Mutational analysis of a minibinder against a Halomonas SCP-2 family sterol carrier protein

The site on this SCP-2 family sterol carrier protein from Halomonas posed a problem of mixed chemistry. Flexible methionines and other nonpolar side chains lay among threonines and lysines on a largely helical surface, so a binder had to cover greasy groups while accommodating their polar neighbours. All structures and changes in binding described here came from computation, and none was measured.

Target sequence: MTPSTLDKLQTRFDAQAASGMDEVFQFHFSDANSHYLVVKDGSLAVEEGEHDAPSVTLKMSTDTLKGVMNGEINGMTAFMTGKLKATGNVMLATKLGSLFPVG

Starting 93-residue minibinder: SEEEARKKAEENRERLQKFLQIMRELIKEIRKKLREEKKGKVSRKEVDEDLRQLENNMKEGLRVARKKGIIDDEQYHRLRNYFRAIIRKLRAQ

Folding the sequences together gives this model.
């Protein structure tokens, strides 16, 4: 995956929805390099690679991420069908929509 | 193979358990927001949106769980009735 979806995360990020958060979302993509998001006190950092201690690890294709972020795929549907796999604090996966609302 | 089928069944059970955990945590968060709404710190509109998302997540999770055979029809109806009763009570607050 090109970084265009990931570049849009910074633009879409809702700092107010992230207020009081201190979480790391690790992404393992089937078709791109791993990335992680550090969400802390209304700030977002997007980094390539692996974090030492992520709050949640999410496995999916970049097409699945795009579909979920664009509201085209319900995140619970993606989880229940196996298109999105989550380990760690899986509740955090449900927060991606509020953190990155469709514009 | 039998081993693959057993592994699939275990994955399905874990997925159901995680779905139920997610639903419980979302309900807890909405209860917290209802308390904040009573204090005037959160709008009713925000609570109503969370309730709509909770109901949609319930519907989608149970639909897929039944379709994939993770739960049977009896379990589907019991869980649906259980969550609908909770959502109805939350909406009435």
């Amino acid at each position: 995956m090109t970084p265009s979806t990931l570049d849009k995360l910074q633009t879409r990020f809702d700092a107010q929805a992230a207020s009081g958060m201190d979480e790391v979302f690790q992404f393992h993509f089937s078709d791109a390099n791993s990335h992680y998001l550090v969400v802390k006190d209304g700030s977002l950092a997007v980094e390539e690679g692996e974090h030492d201690a992520p709050s949640v690890t999410l496995k999916m294709s970049t097409d699945t991420l795009k579909g979920v972020m664009n509201g085209e795929i319900n995140g619970m549907t993606a989880f229940m069908t196996g298109k999105l796999k989550a380990t760690g604090n899986v509740m955090l996966a449900t927060k991606l929509g509020s953190l990155f609302p469709v514009g | 193979s039998e081993e693959e089928a057993r592994k699939k069944a275990e994955e399905n059970r874990e997925r159901l358990q995680k779905f139920l955990q997610i639903m419980r945590e979302l309900i807890k968060e909405i209860r917290k927001k209802l308390r904040e709404e009573k204090k005037g710190k959160v709008s009713r509109k925000e609570v109503d949106e969370d309730l709509r998302q909770l109901e949609n997540n319930m519907k989608e999770g149970l639909r897929v769980a039944r379709k994939k055979g993770i739960i049977d029809d009896e379990q589907y109806h019991r869980l649906r009735n259980y969550f609908r009763a909770i959502i109805r009570k939350l909406r009435a607050q």

In the starting model, binder helix 1 ran from Arg15 and Lys18, beside target Phe79, to Glu29, which paired with target Lys95. Between them, binder Phe19, Ile22, Glu25 and Leu26 met target Met76, Met80, Val90 and Met91. Helix 2 contributed Asn57, Glu60 and Val64. Each mutant was made from and compared with the template, meaning the best design up to that point. All mutations were in the binder.

(1) With K18V and E60A applied, binding was predicted to be enhanced. In helix 1, Lys18 had lain against target Phe79 and Val90 and hydrogen-bonded to the backbone of Ala86; Val18 kept only the Phe79 contact. In helix 2, Glu60 had touched target Asn74 and hydrogen-bonded to Thr77, whereas Ala60 rested on Met76. Binder Val64 also gained contact with target Thr77. Small nonpolar groups may have suited this surface better than charged ones, which are costly to strip of water, although the two contributions could not be separated. This mutant became the template.

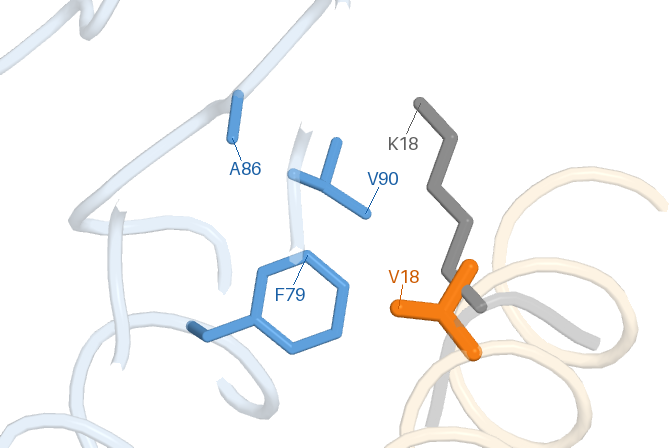
K18V beside target Phe79, Ala86 and Val90, with the old side chain in gray, the new one in orange and target residues in blue. Each close-up shows one of several predicted models, with close polar atoms joined by dashes; the text counts only contacts that most of the models share.

(2) The G61S, K68L mutant was modelled as binding far less tightly than the template. Both positions lay in helix 2. Gly61 had grazed target Met76 and Met80, and Ser61 grazed these and Thr77. Leu68 settled against target Thr81, which Lys68 had only brushed, and binder Asn57 gained a hydrogen bond to target Asn74. However, binder Ala60 lost target Met76, and Val64 lost Thr81. One inference was that even a small side chain at 61 disturbed the close approach of the helix, but Leu68 could also have been responsible. The template was retained.

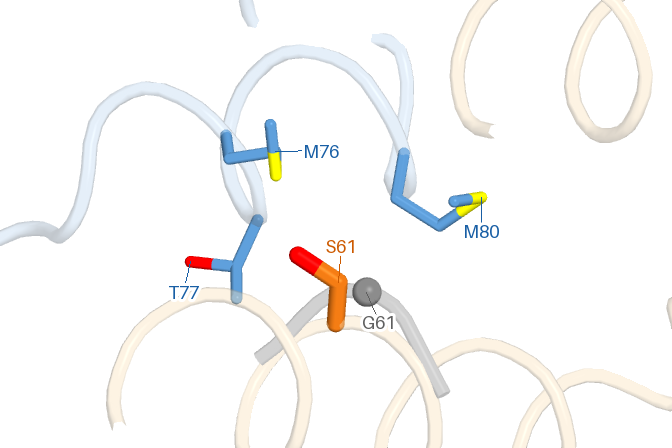
G61S with target Met76, Thr77 and Met80.

(3) The V64L, K68Y mutant was expected to bind much more weakly than the template. Leu64 met the same target residues as Val64, namely Thr77, Met80 and Thr81, and Tyr68 was as marginal to Met80 and Thr81 as the lysine had been. The losses appeared elsewhere, as binder Phe19 parted from target Met80 and Ala60 from Met76. Added bulk on helix 2 may have propped the surfaces apart. Neither mutation was kept.

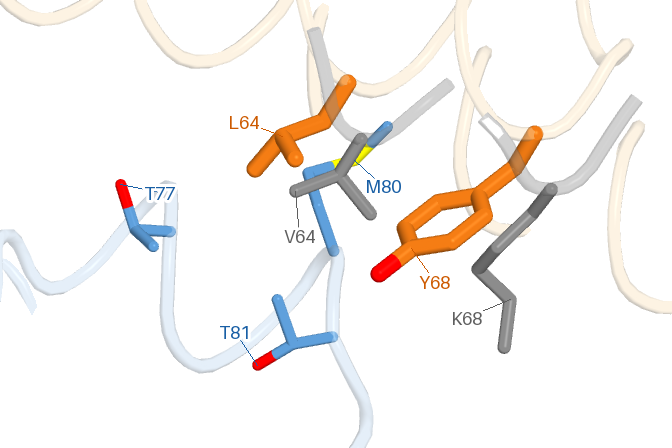
V64L and K68Y with target Thr77, Met80 and Thr81.

(4) With K45Y, E49R, L54F and N57F introduced into helix 2, predicted binding improved. Positions 45, 49 and 54 made no persistent contact with the target before or after. Asn57 had touched target Met76, and Phe57 extended across both Met76 and Thr94, while binder Gln53 gained a hydrogen bond to the Thr94 backbone. An aromatic ring offers a broad face to a methionine, making Phe57 the most plausible contributor, though it was not tested alone. All four mutations passed into the new template.

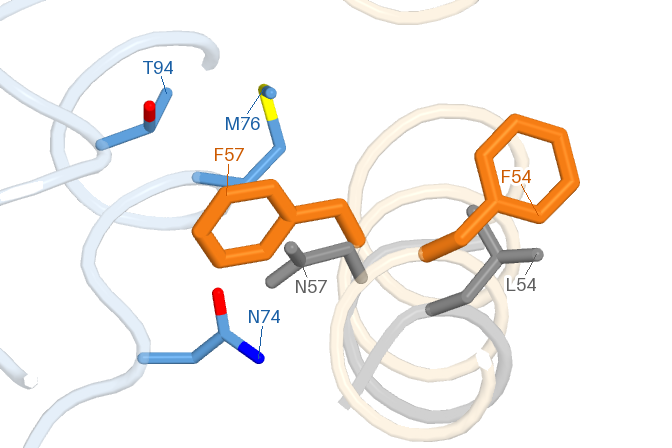
N57F and L54F with target Asn74, Met76 and Thr94.

(5) The R15Y, F57E mutant bound far less tightly than the template in the prediction. Tyr15 preserved the contacts of Arg15 with target Phe79 and Met80 and removed a positive charge from near target Lys85. Glu57 still touched target Met76 but no longer reached Thr94, and binder Lys68 gained a hydrogen bond to the backbone of target Met80. A carboxylate against a methionine was a likely liability, and any relief of repulsion at position 15 did not offset the loss. The mutant was set aside.

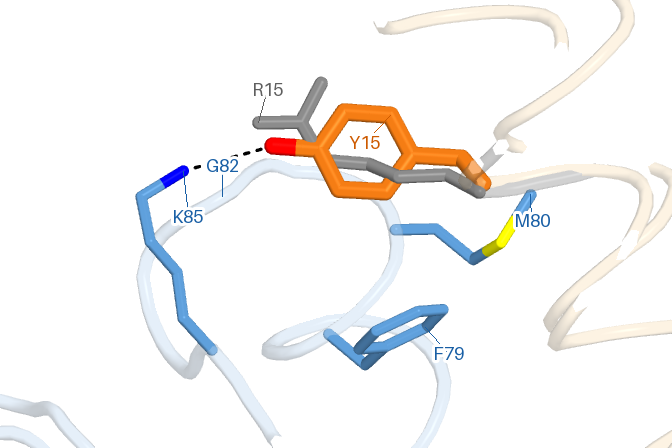
R15Y with target Phe79, Met80, Gly82 and Lys85.

(6) Combining R15E, F19S, F57M and K68E was expected to weaken binding greatly. No reliable complex was obtained, so new contacts could not be assigned. In the template, Arg15 had covered target Phe79 and Met80, Phe19 had covered Met76 and Met80, Phe57 had spanned Met76 and Thr94, and Lys68 had skirted Met80 and Thr81. Removing both aromatic rings from Met76 plausibly broke up the nonpolar centre of the interface, though the two charge reversals may have contributed. The template stood.

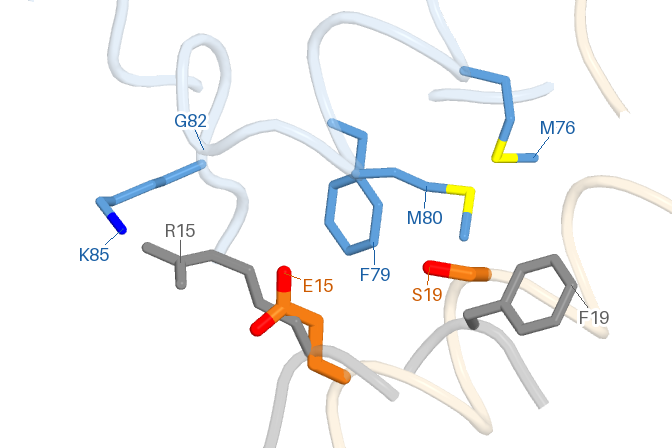
R15E and F19S with target Met76, Phe79, Met80, Gly82 and Lys85.

(7) With V18L, F19M, L26S and E29F applied to helix 1, computed binding was sharply reduced. The binder shifted on the target. Leu18 only skimmed target Phe79 and its neighbours, where Val18 had made firm contact, and Met19 kept Met80 but lost Met76. Ser26 scarcely reached Met91, against which Leu26 had rested, and Phe29 lay on Asn89 instead of forming the salt bridge to Lys95. Binder Ile22 moved from target Met76 to Phe79, which Arg15 left. New contacts from binder Phe54 to target Met91 and from Val64 to Met76 did not compensate. The original side chains probably held the helix in register together, and all four were retained.

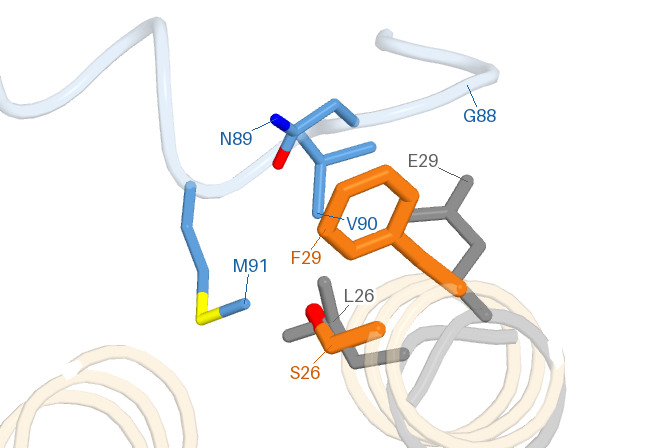
E29F and L26S with target Gly88, Asn89, Val90 and Met91, with the old binder superposed on the new pose.

(8) The R15Y, I22L, F57M, K68E mutant was predicted to bind far less tightly than the template. Its position on the target was too uncertain to yield contacts. Ile22 had sat among target Met76, Val90 and Met91, where the different branching of leucine might have fitted poorly. However, F57M and K68E were shared with mutant 6, and R15Y with mutant 5, so no single cause could be identified. None was carried forward.

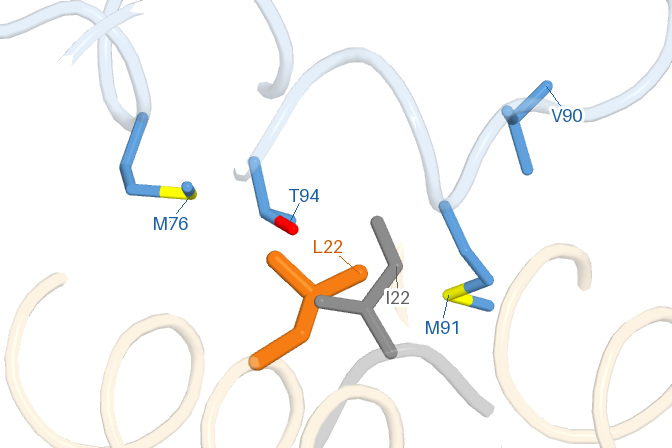
I22L with target Met76, Val90, Met91 and Thr94.

(9) The F57N, A60E mutant, which restored two starting residues, was expected to bind more weakly than the template. Asn57 kept target Met76 but lost Thr94, and Glu60 exchanged Met76 for its former contact with Asn74 and hydrogen bond to Thr77. Binder Gln53 lost its bond to the target Thr94 backbone, and Val64 lost Thr77. Together with mutants 1 and 4, this suggested that nonpolar coverage around Met76 was worth more than the recovered hydrogen bond. Phe57 and Ala60 stayed.

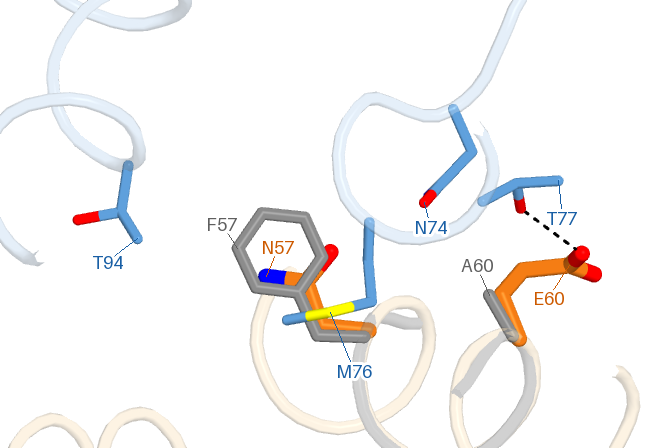
A60E and F57N with target Asn74, Met76, Thr77 and Thr94.

(10) With N12D and L16F applied, modelled binding was strengthened. Both lay in helix 1. Asn12 had made no lasting contact, and Asp12 only approached target Met80. Leu16 had just brushed Met80, whereas Phe16 lay firmly against it. The ring probably extended the cover that binder Phe19 and Val64 already gave this methionine, although a role for Asp12 was not excluded. This mutant became the template.

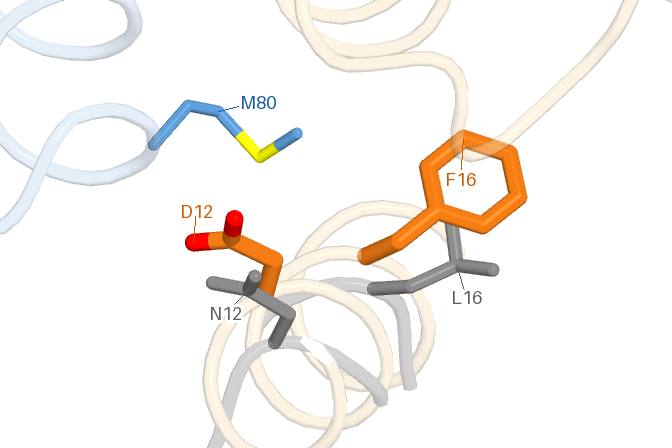
L16F and N12D with target Met80.

(11) The A5E, K68R mutant was computed to bind about as tightly as the template. Position 5, early in helix 1, remained clear of the target. Lys68 rested on target Thr81 in the current template, and Arg68 made only glancing contact with Met80 and Thr81. This edge position appeared to tolerate another long basic side chain. The template was unchanged.

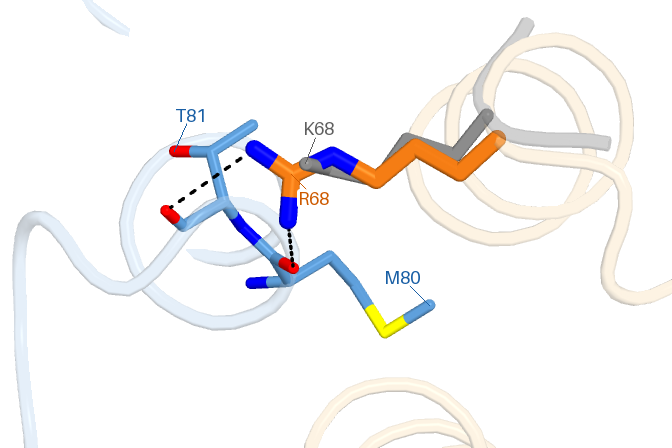
K68R with target Met80 and Thr81.

(12) The F16I, V64N mutant was expected to bind much less well than the template. No dependable placement of the binder emerged. Phe16 had lain on target Met80, and Val64 on Thr77, Met80 and Thr81, so both mutations altered the cover over the same methionine. Earlier templates had managed with leucine at 16, which cast more suspicion on the polar amide at 64, but the pair was not separated. Both were discarded.

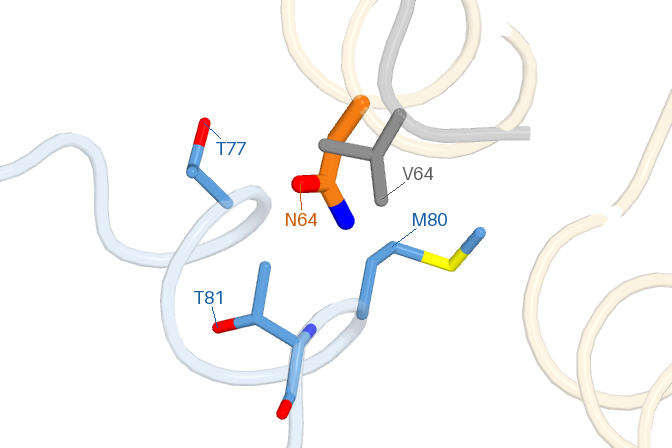
V64N with target Thr77, Met80 and Thr81, with the mutant superposed on the earlier design's pose.

(13) With R15Q, I22V, E29R and K68R applied, predicted binding fell steeply. Arg15 had reached target Phe79, Met80 and Gly82, but Gln15 kept only Phe79. Val22 preserved the contacts of Ile22 with target Met76 and Met91 and added Thr94. Arg29 hydrogen-bonded to target Thr94 but replaced the salt bridge to Lys95 with a close pairing of positive charges. Arg68 traded target Thr81 for a hydrogen bond to the Met80 backbone. Because K68R had been tolerated in mutant 11, repulsion at 29 and reduced coverage at 15 were likelier causes. The mutant was not adopted.

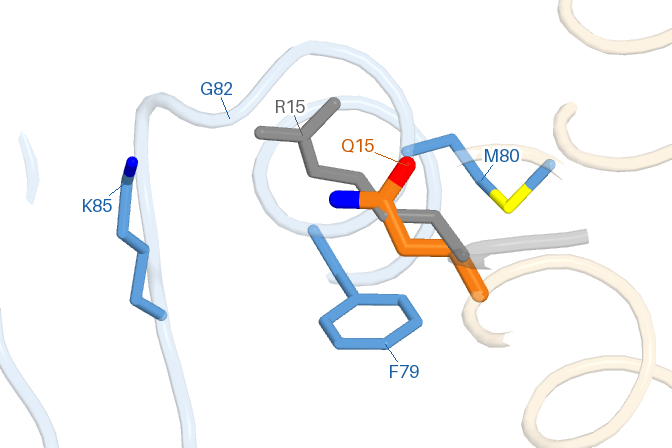
R15Q with target Phe79, Met80, Gly82 and Lys85.

(14) The Q53I, N56G mutant was predicted to bind about as tightly as the template. In helix 2, Gln53 had hydrogen-bonded to the backbone of target Thr94, and Asn56 to target Asn74. Ile53 made no consistent contact, and Gly56 scarcely reached Asn74. These peripheral bonds apparently added little, perhaps because water could satisfy the same groups. The template was kept.

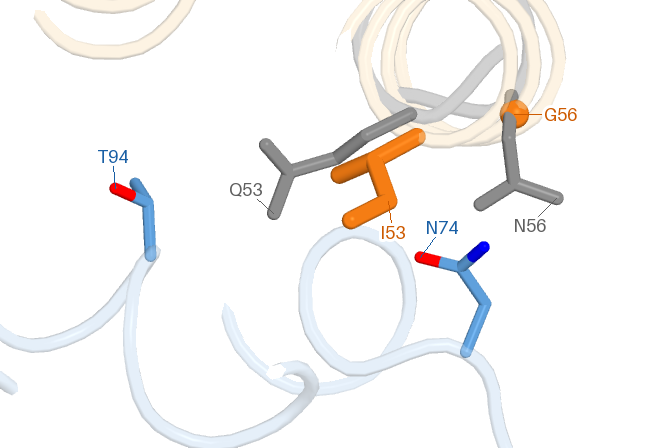
N56G and Q53I with target Asn74 and Thr94.

(15) The E46L, K68R mutant was expected to bind roughly as well as the template. Neither glutamate nor leucine at position 46 of helix 2 engaged the target, and Arg68 rested on target Thr81 as Lys68 had. As in mutant 11, the two basic residues seemed interchangeable. Neither mutation was taken up.

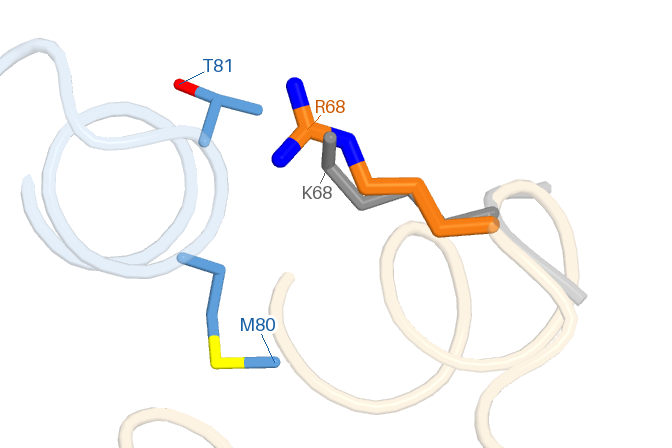
K68R with target Met80 and Thr81.

(16) With E2T and E25G applied, computed binding was essentially maintained. Position 2, at the start of helix 1, stayed away from the target. Glu25 had leaned on target Met91, and Gly25 largely gave up that contact. It was presumably dispensable because binder Ile22 and Leu26 also covered Met91. The template remained in place.

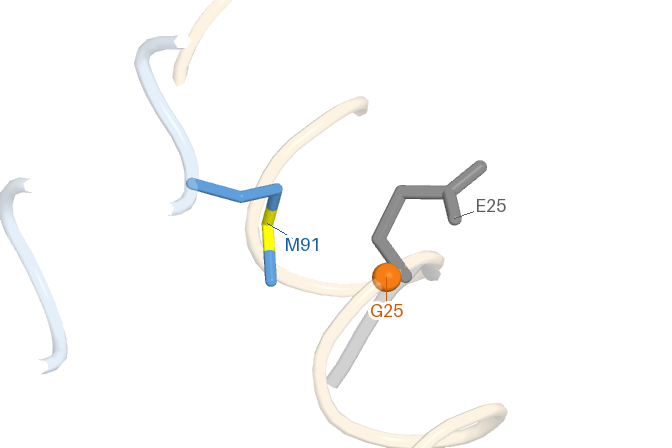
E25G with target Met91.

The best design overall was mutant 10, which carried N12D, L16F, K18V, K45Y, E49R, L54F, N57F and E60A. It was predicted to bind far better than the starting design, with a confidently modelled interface.

Final sequence: SEEEARKKAEEDRERFQVFLQIMRELIKEIRKKLREEKKGKVSRYEVDRDLRQFENFMKAGLRVARKKGIIDDEQYHRLRNYFRAIIRKLRAQ

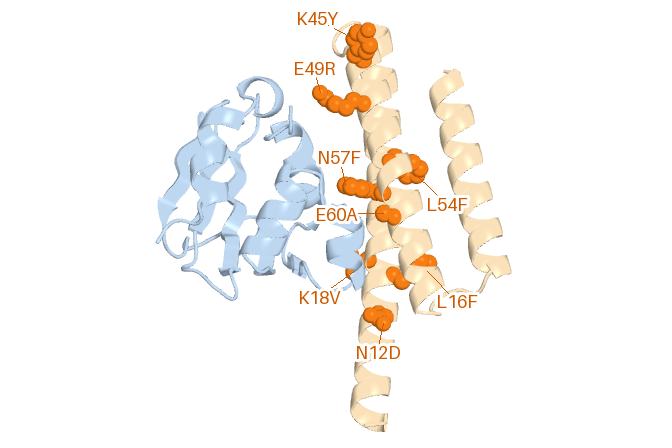
The whole final complex, with the target in pale blue, the binder in pale orange and side chains that differ from the start as orange spheres.

Overall, the predictions favored close nonpolar coverage of target Met76, Phe79, Met80 and Met91, although mutations always came in groups and individual preferences remained inferences. On the binder, this meant aromatic rings at 16, 19 and 57 against Met80 and Met76, and aliphatic side chains at 18 against Phe79 and at 22 and 26 against Met91. Where helix 2 passed close to the target, the favored residues were small: Ala60, Gly61 and Val64. At the margins, the best models kept Arg15 across Phe79 and Met80 despite nearby Lys85, an acid at 29 opposite Lys95, and lysine or arginine at 68 beside Thr81. The hydrogen bonds from 53 and 56 and the side chain at 25 appeared optional. The predictions disfavored mutants that put polar groups at 19, 26, 57 or 64, added bulk at 61 or 64, carried a nonbasic residue at 68, or set a positive charge against target Lys95.